Interviewer: The target is a DUF1292 domain-containing protein: MSVSIKEAAMRRDEEGSYVGKTVFELEGHKAGYEINFFSKKGKDWDYSLSFADEPGSEELFLELDARLEEDDELFDLLLDAALDAEQA

The starting nanobody, numbered sequentially along its chain, is: QVQLVESGGGLVQAGGSLRLSCAASGFIFSINKMWWYRQAPGKEREWVAAIDLDSGETWYADSVKGRFTISRDNAKNTVYLQMNSLKPEDTAVYYCNVPAPGPGRSTEQYWGQGTQVTVSA

Backbone model:
């Protein structure tokens, strides 16, 4: 599955926690997506998936979210894009 | 836990206005976008508007462009939907929605209970 990164960012919040995002497109999906990342210390990461703009197919969204739970290679690709965007 | 509470619905005549609110509570970092949907009797739920809570950028369904305005108050974790020039076709239950982290490594969809908007001819 081909992934196209459109935007990525990582910042620290007021408590020093990491808050990041990666905006991306997938081959075969009409809608764009945004994955948001959160971590208190940069070691354990929570995420949430949303549409980047207007909503697309709910079925494809649910399939992608399920894949992110199981596909560490895809997850790490999206997370690394955000981490690489952090300004030290 | 993320909780969403809609308010501001009611009965209004065509051409009138209403302002809906969606108050969010819980883990705020996970609310980067908030969405309004509506569902009329016998119809599928349809998207109305969205806002990026970080940038303030907004998007609208074609059926509401120019009439509805989504906005935010980040200090109150609240999103608003200003509905002007209302039509009977806008009659629906309006829901706000936010995707946020679920249990483990997953996404959870959070929905409010909805607020009824009724537009009489």
């Amino acid at each position: 599955m081909s992934v196209s990164i459109k935007e990525a960012a990582m910042r620290r919040d007021e408590e020093g926690s990491y808050v990041g995002k990666t905006v991306f497109e997938l081959e075969g999906h009409k809608a764009g997506y945004e994955i948001n990342f959160f971590s208190k210390k940069g070691k354990d990461w929570d995420y949430s998936l949303s549409f980047a703009d207007e909503p697309g197919s709910e079925e494809l969204f649910l399939e992608l979210d399920a894949r992110l739970e199981e596909d560490d290679e895809l997850f790490d690709l999206l997370l690394d894009a955000a981490l690489d965007a952090e300004q030290a | 836990q993320v909780q969403l509470v809609e308010s501001g619905g009611g009965l209004v005549q065509a051409g009138g206005s209403l302002r809906l609110s969606c108050a969010a509570s819980g883990f705020i970092f996970s609310i980067n976008k908030m969405w309004w949907y509506r569902q009329a009797p016998g119809k599928e739920r349809e998207w109305v508007a969205a806002i990026d809570l970080d940038s303030g950028e907004t998007w609208y369904a074609d059926s509401v462009k120019g009439r509805f305005t989504i906005s935010r108050d980040n200090a109150k974790n609240t999103v608003y939907l200003q509905m002007n020039s209302l039509k009977p076709e806008d009659t629906a239950v309006y829901y706000c929605n936010v995707p946020a982290p679920g249990p483990g490594r997953s996404t959870e969809q959070y929905w409010g209970q909805g607020t009824q908007v009724t537009v009489s001819a």

Where do they meet?

Designer: On the target's strands, an acidic loop and a neighbouring helical region. CDR1 lies against target Glu34 and Asn36, binder tryptophans line the stretch from Phe51 to Pro55, and CDR3 reaches from target Tyr47 across to Asp65 and Glu69. All structures and binding effects here are computed predictions, not laboratory measurements.

Interviewer: True or false: a binder with tyrosine in place of Phe29 and methionine in place of Trp59 would outperform the start.

Designer: False, it is predicted to do far worse. Phe29 only grazes target Phe38, while Trp59 rests against target Asp53. The variant has no reliable placement, so neither change can be singled out.

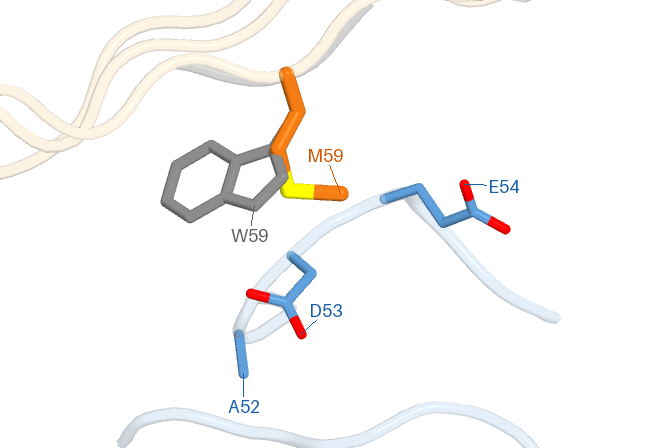
Methionine in place of Trp59 near target Asp53, with the old side chain gray, the new one orange and target residues blue. Only one of the repeated predictions is pictured each time, with dashes for its possible hydrogen bonds; a bond that most other predictions lack is treated as absent in the text.

Interviewer: Do lysine in place of Trp59 and histidines in place of Ala100 and Pro101 make the binder stickier?

Designer: No, far less sticky in the prediction, with no dependable pose. Losing both Trp59's packing on target Asp53 and Pro101's fit against target Asp46, Tyr47 and Ser48 may be responsible.

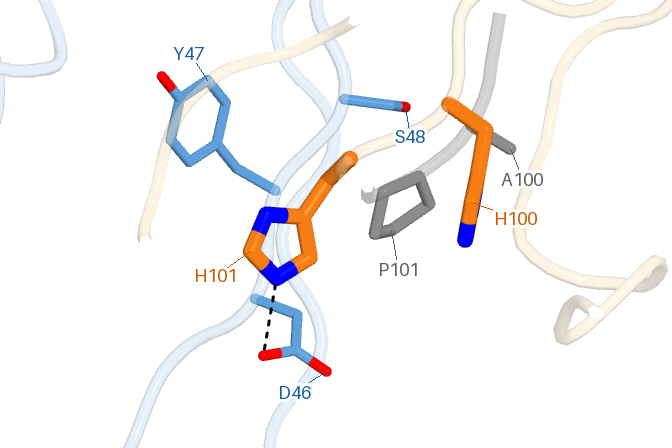
Histidines in place of Ala100 and Pro101, with target Asp46, Tyr47 and Ser48.

Interviewer: Classify threonine in place of Gly104 with proline in place of Arg105: enhancing, neutral or detrimental?

Designer: Strongly detrimental to predicted affinity. Arg105 packs against target Tyr47, Glu69 and Phe75, hydrogen-bonds to the helix backbone and forms a salt bridge with Asp72. Proline has neither that reach nor that charge, which may be why no convincing complex emerges.

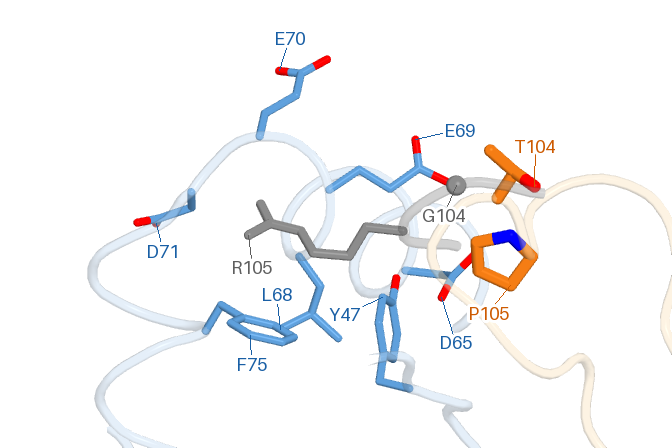
Threonine in place of Gly104 and proline in place of Arg105, with target Tyr47, Glu69 and Phe75.

Interviewer: True or false: glutamate in place of Asp52 strengthens binding.

Designer: True, predicted binding improves, making this the best design so far. This CDR2 acid stays near the like-charged target Glu34 but gains a salt bridge to target Lys21, probably through its extra length. Binder Asp54 also pairs with Lys21, and binder Asn32 and Lys33 gain hydrogen bonds.

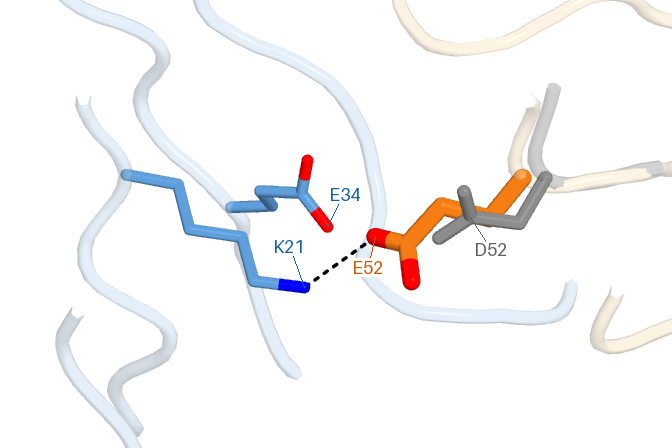
Glutamate in place of Asp52, with target Lys21 and Glu34.

Interviewer: Could tyrosine in place of Phe29, threonine in place of Ser30 and arginine in place of Asp54 weaken the interaction?

Designer: Unlikely; it is expected to stay similar, and the changes are dropped. Thr30 packs against target Phe38, but Arg54 gives up the Lys21 salt bridge and lies against the positive target Arg11. Gains and losses may cancel.

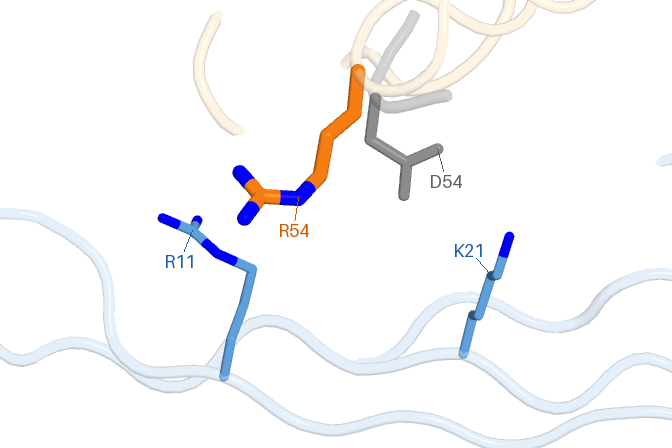
Arginine in place of Asp54, with target Arg11 and Lys21.

Interviewer: True or false: proline in place of Ala100 with phenylalanine in place of Ser106 would outperform the best design so far.

Designer: False, it is predicted to fall far short, without a trustworthy pose. Ala100 only brushes target Ser48, but Ser106 hydrogen-bonds to target Glu69. Phenylalanine lacks serine's hydroxyl, and proline may also distort CDR3.

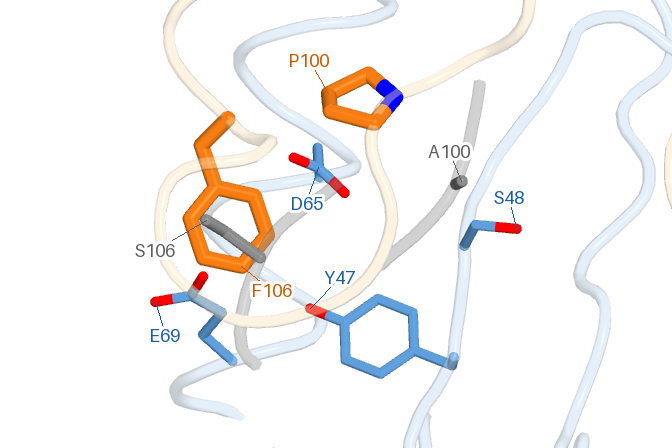
Proline in place of Ala100 and phenylalanine in place of Ser106, with target Ser48 and Glu69.

Interviewer: Does phenylalanine in place of Ser106 make it stickier alongside valine in place of Pro101?

Designer: No, the modelled binder is far less sticky and its position uncertain. Both the hydroxyl facing target Glu69 and the proline ring against the target strand are gone. Phe106 is a shared suspect, but never appears alone.

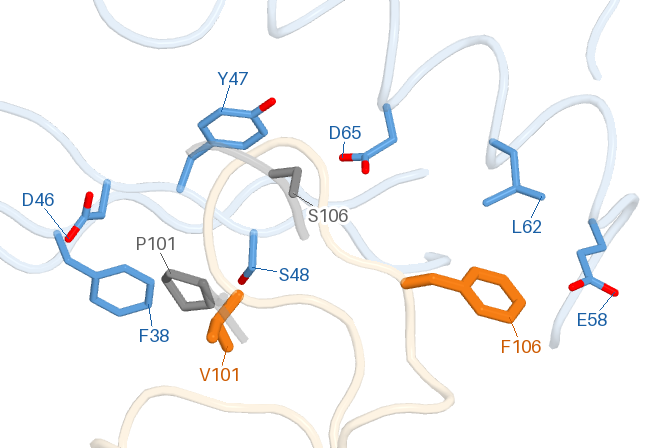
Valine in place of Pro101 and phenylalanine in place of Ser106, with target Asp46, Tyr47 and Ser48.

Interviewer: How would you classify isoleucines in place of Pro99 and Ser106?

Designer: As strongly detrimental to computed affinity, again with no settled placement. Pro99 rests on target Ser50 and may help shape CDR3, while isoleucine at 106 cannot offer target Glu69 a side-chain hydrogen bond.

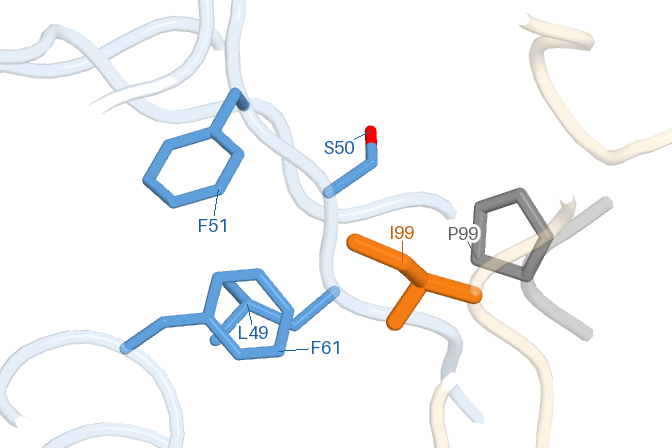
Isoleucine in place of Pro99, with target Leu49, Ser50, Phe51 and Phe61.

Interviewer: True or false: tyrosine in place of Phe29, proline in place of Ser30 and alanine in place of Thr58 strengthen binding.

Designer: True, predicted binding improves, and all three carry forward. Tyr29 packs against target Phe38 and hydrogen-bonds to Asp46, while Pro30 meets target Val19 and Phe38. Position 58 makes no lasting contact. Covering that hydrophobic patch plausibly outweighs losses such as binder Asp54's salt bridge. Tyr29 also appears in earlier designs that bring no gain, so its setting seems to matter.

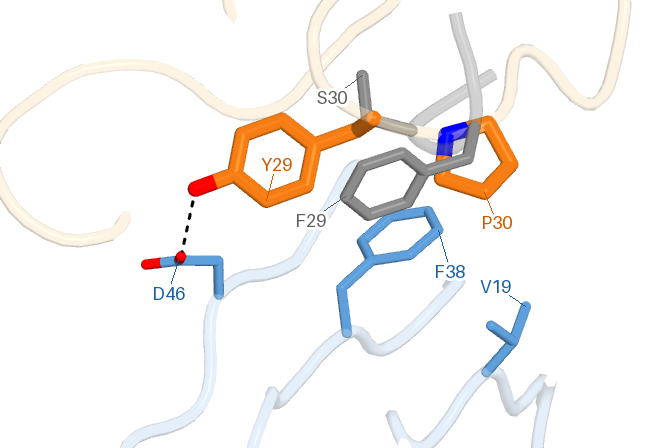
Tyrosine in place of Phe29 and proline in place of Ser30, with target Val19, Phe38 and Asp46.

Interviewer: Could histidine in place of Trp35, arginine in place of Trp59 and serine in place of Thr107 weaken the interaction?

Designer: Yes, it is predicted to weaken. The smaller His35 loses tryptophan's packing on target Phe51, Asp53 and Pro55, and Ser107 loses the hydrogen bonds to target Asp65. Arg59 gains a salt bridge to Asp53, apparently too little to compensate.

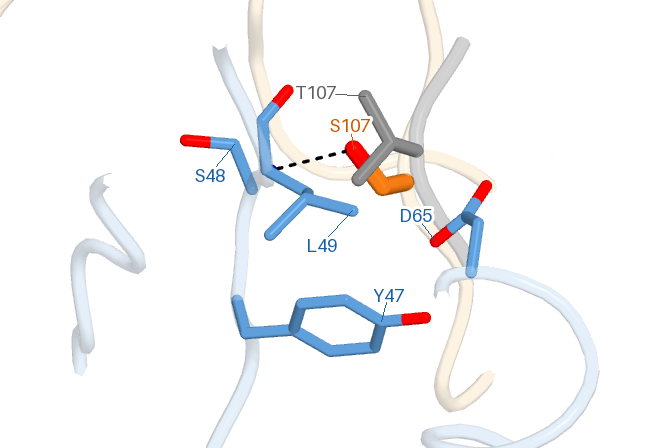
Serine in place of Thr107, with target Tyr47, Ser48, Leu49 and Asp65.

Interviewer: True or false: leucines in place of Tyr29 and Gly102, with valine in place of Arg105, would outperform the best design so far.

Designer: False, the prediction is far worse, with no credible pose. Gly102 has no stable contact, but the other changes remove the hydroxyl bonded to target Asp46 and the charge paired with target Asp72. A short valine probably cannot span strand and helix as arginine does.

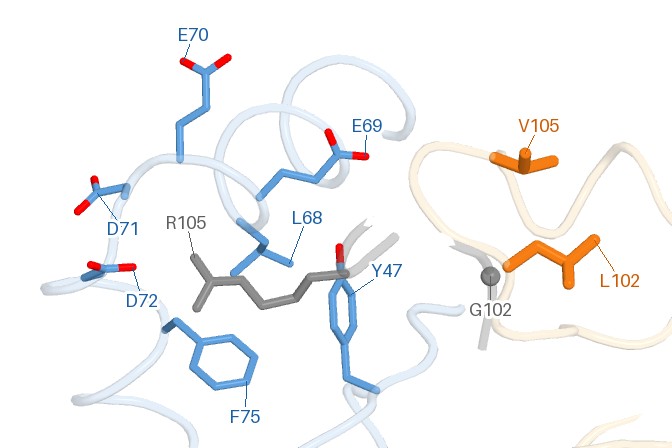
Leucine in place of Gly102 and valine in place of Arg105, with target Tyr47, Glu69 and Asp72.

Interviewer: Do threonine in place of Ile28 and isoleucine in place of Met34 make it stickier?

Designer: Yes, stickier as modelled, and both are kept. Neither CDR1 position steadily touches the target before or after, so the contacts do not explain the gain.

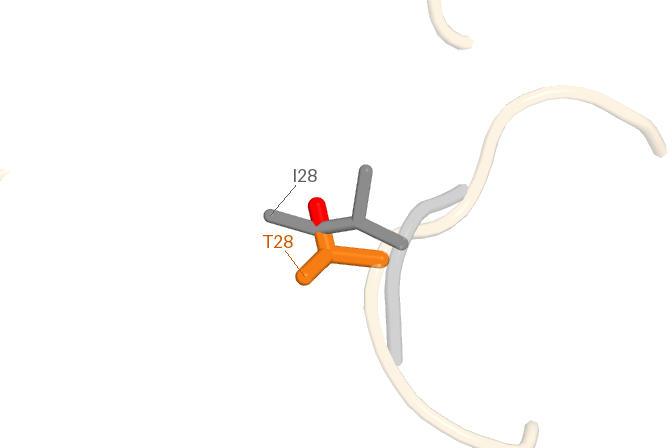
Threonine in place of Ile28, with no target residue close enough to draw.

Interviewer: Classify aspartate in place of Glu52, alanine in place of Thr107 and proline in place of Gln109.

Designer: Strongly detrimental in the prediction, which cannot place the binder reliably. Glu52 pairs with target Lys21, and Thr107 hydrogen-bonds to target Asp65 and the Leu49 backbone, which alanine's side chain cannot do. Gln109 hardly reaches the target, though proline there could strain the loop.

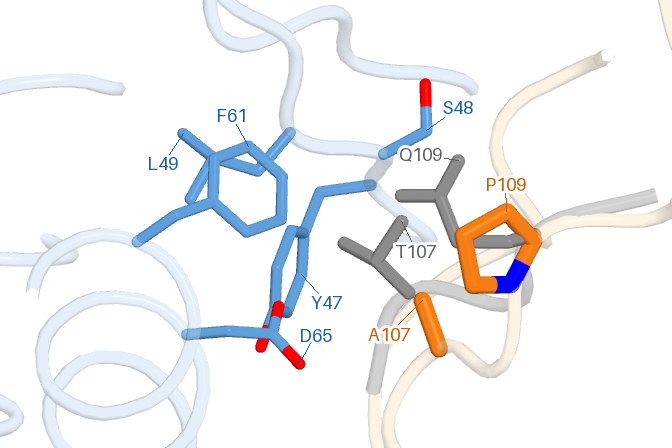
Alanine in place of Thr107 and proline in place of Gln109, with target Leu49, Phe61 and Asp65.

Interviewer: True or false: serine in place of Tyr29, aspartate in place of Glu52 and arginine in place of Glu57 strengthen binding.

Designer: True, computed binding improves, and this becomes the best design so far. Glu57 has no steady contact, whereas Arg57 forms a salt bridge with target Asp53 and hydrogen-bonds to the Ala52 backbone. Binder Asp54 now pairs with target Arg11, and Trp59 bonds to the Asp53 backbone. Ser29 still touches target Phe38, but the bonds to target Asp46 and Lys21 go. A better charge match at the acidic loop may outweigh them.

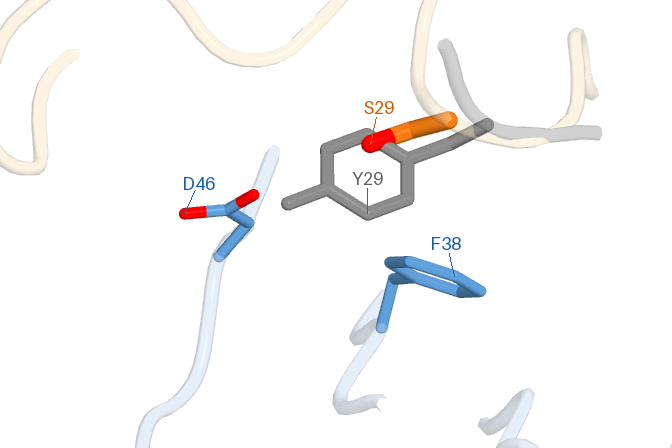
Serine in place of Tyr29, with target Phe38 and Asp46.

Interviewer: Could glutamate in place of Asp52, lysine in place of Arg105 and glycine in place of Thr107 weaken the interaction?

Designer: Yes, a large loss is predicted. Glu52 regains target Lys21, but Lys105 merely skims target Asp65, and Gly107 keeps only a backbone hydrogen bond to it. The binder shifts, and its Asp54 and Arg57 lose their salt bridges. Positive charge alone may not suffice at 105, though the other changes cloud that reading.

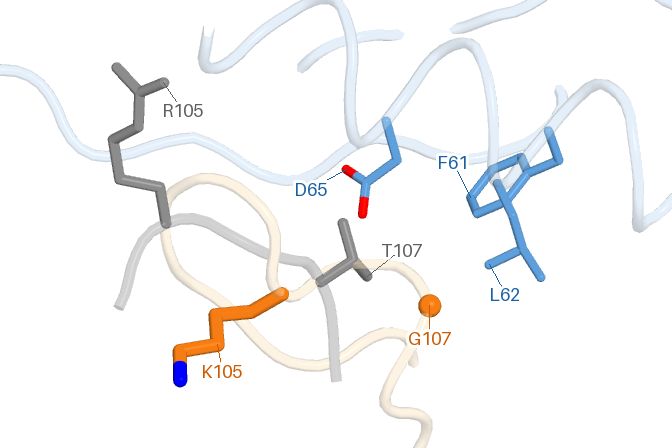
Lysine in place of Arg105 and glycine in place of Thr107, with target Phe61, Leu62 and Asp65.

Interviewer: True or false: leucine in place of Arg57 would outperform the best design so far.

Designer: False, it is predicted to underperform. Leucine loses the salt bridge to target Asp53 and the bond to the Ala52 backbone, and finds no lasting contact instead. As a lone change, this directly supports arginine here.

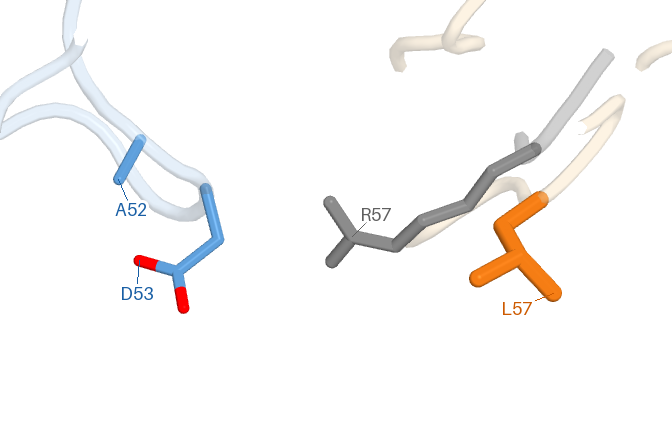
Leucine in place of Arg57, with target Ala52 and Asp53.

Interviewer: Which design is best overall?

Designer: The one carrying Thr28, Ser29, Pro30, Ile34, Arg57 and Ala58, with position 52 back to aspartate. It is predicted to bind far better than the start, through a confidently modelled interface: QVQLVESGGGLVQAGGSLRLSCAASGFTSPINKIWWYRQAPGKEREWVAAIDLDSGRAWYADSVKGRFTISRDNAKNTVYLQMNSLKPEDTAVYYCNVPAPGPGRSTEQYWGQGTQVTVSA

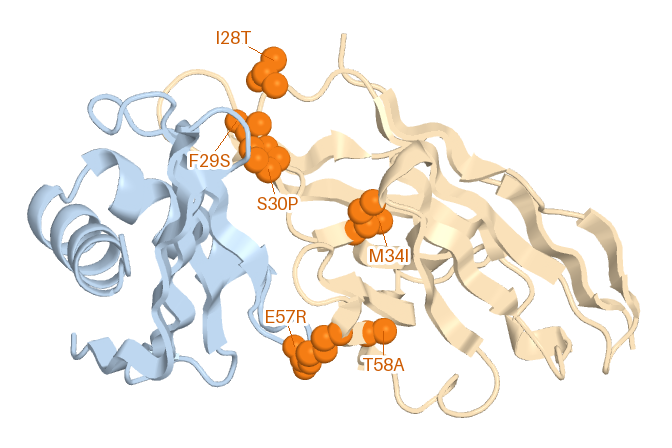
The whole final complex, target pale blue and binder pale orange, with side chains that differ from the start as orange spheres.

Interviewer: What does this target want from a binder?

Designer: The predictions favor preserving CDR3: Pro99 and Pro101 against the target strand, Arg105 reaching target Tyr47 and Asp72, and small hydroxyl side chains at 106 and 107 beside target Glu69 and Asp65. Every design altering these fares worse, though always with several changes together.

At the target's acidic loop, they favor binder tryptophans at 35, 47 and 59 for broad packing, and arginine at 57 for charge pairing. Binder Pro30 covers target Phe38, while binder Lys33 and Asp54 pair with target Glu34 and Arg11. Positions 29 and 52 seem to depend on their neighbours. The predictions argue against shrinking the tryptophans, replacing Arg105, putting bulky hydrophobic groups at 106, or trading Arg57 for leucine.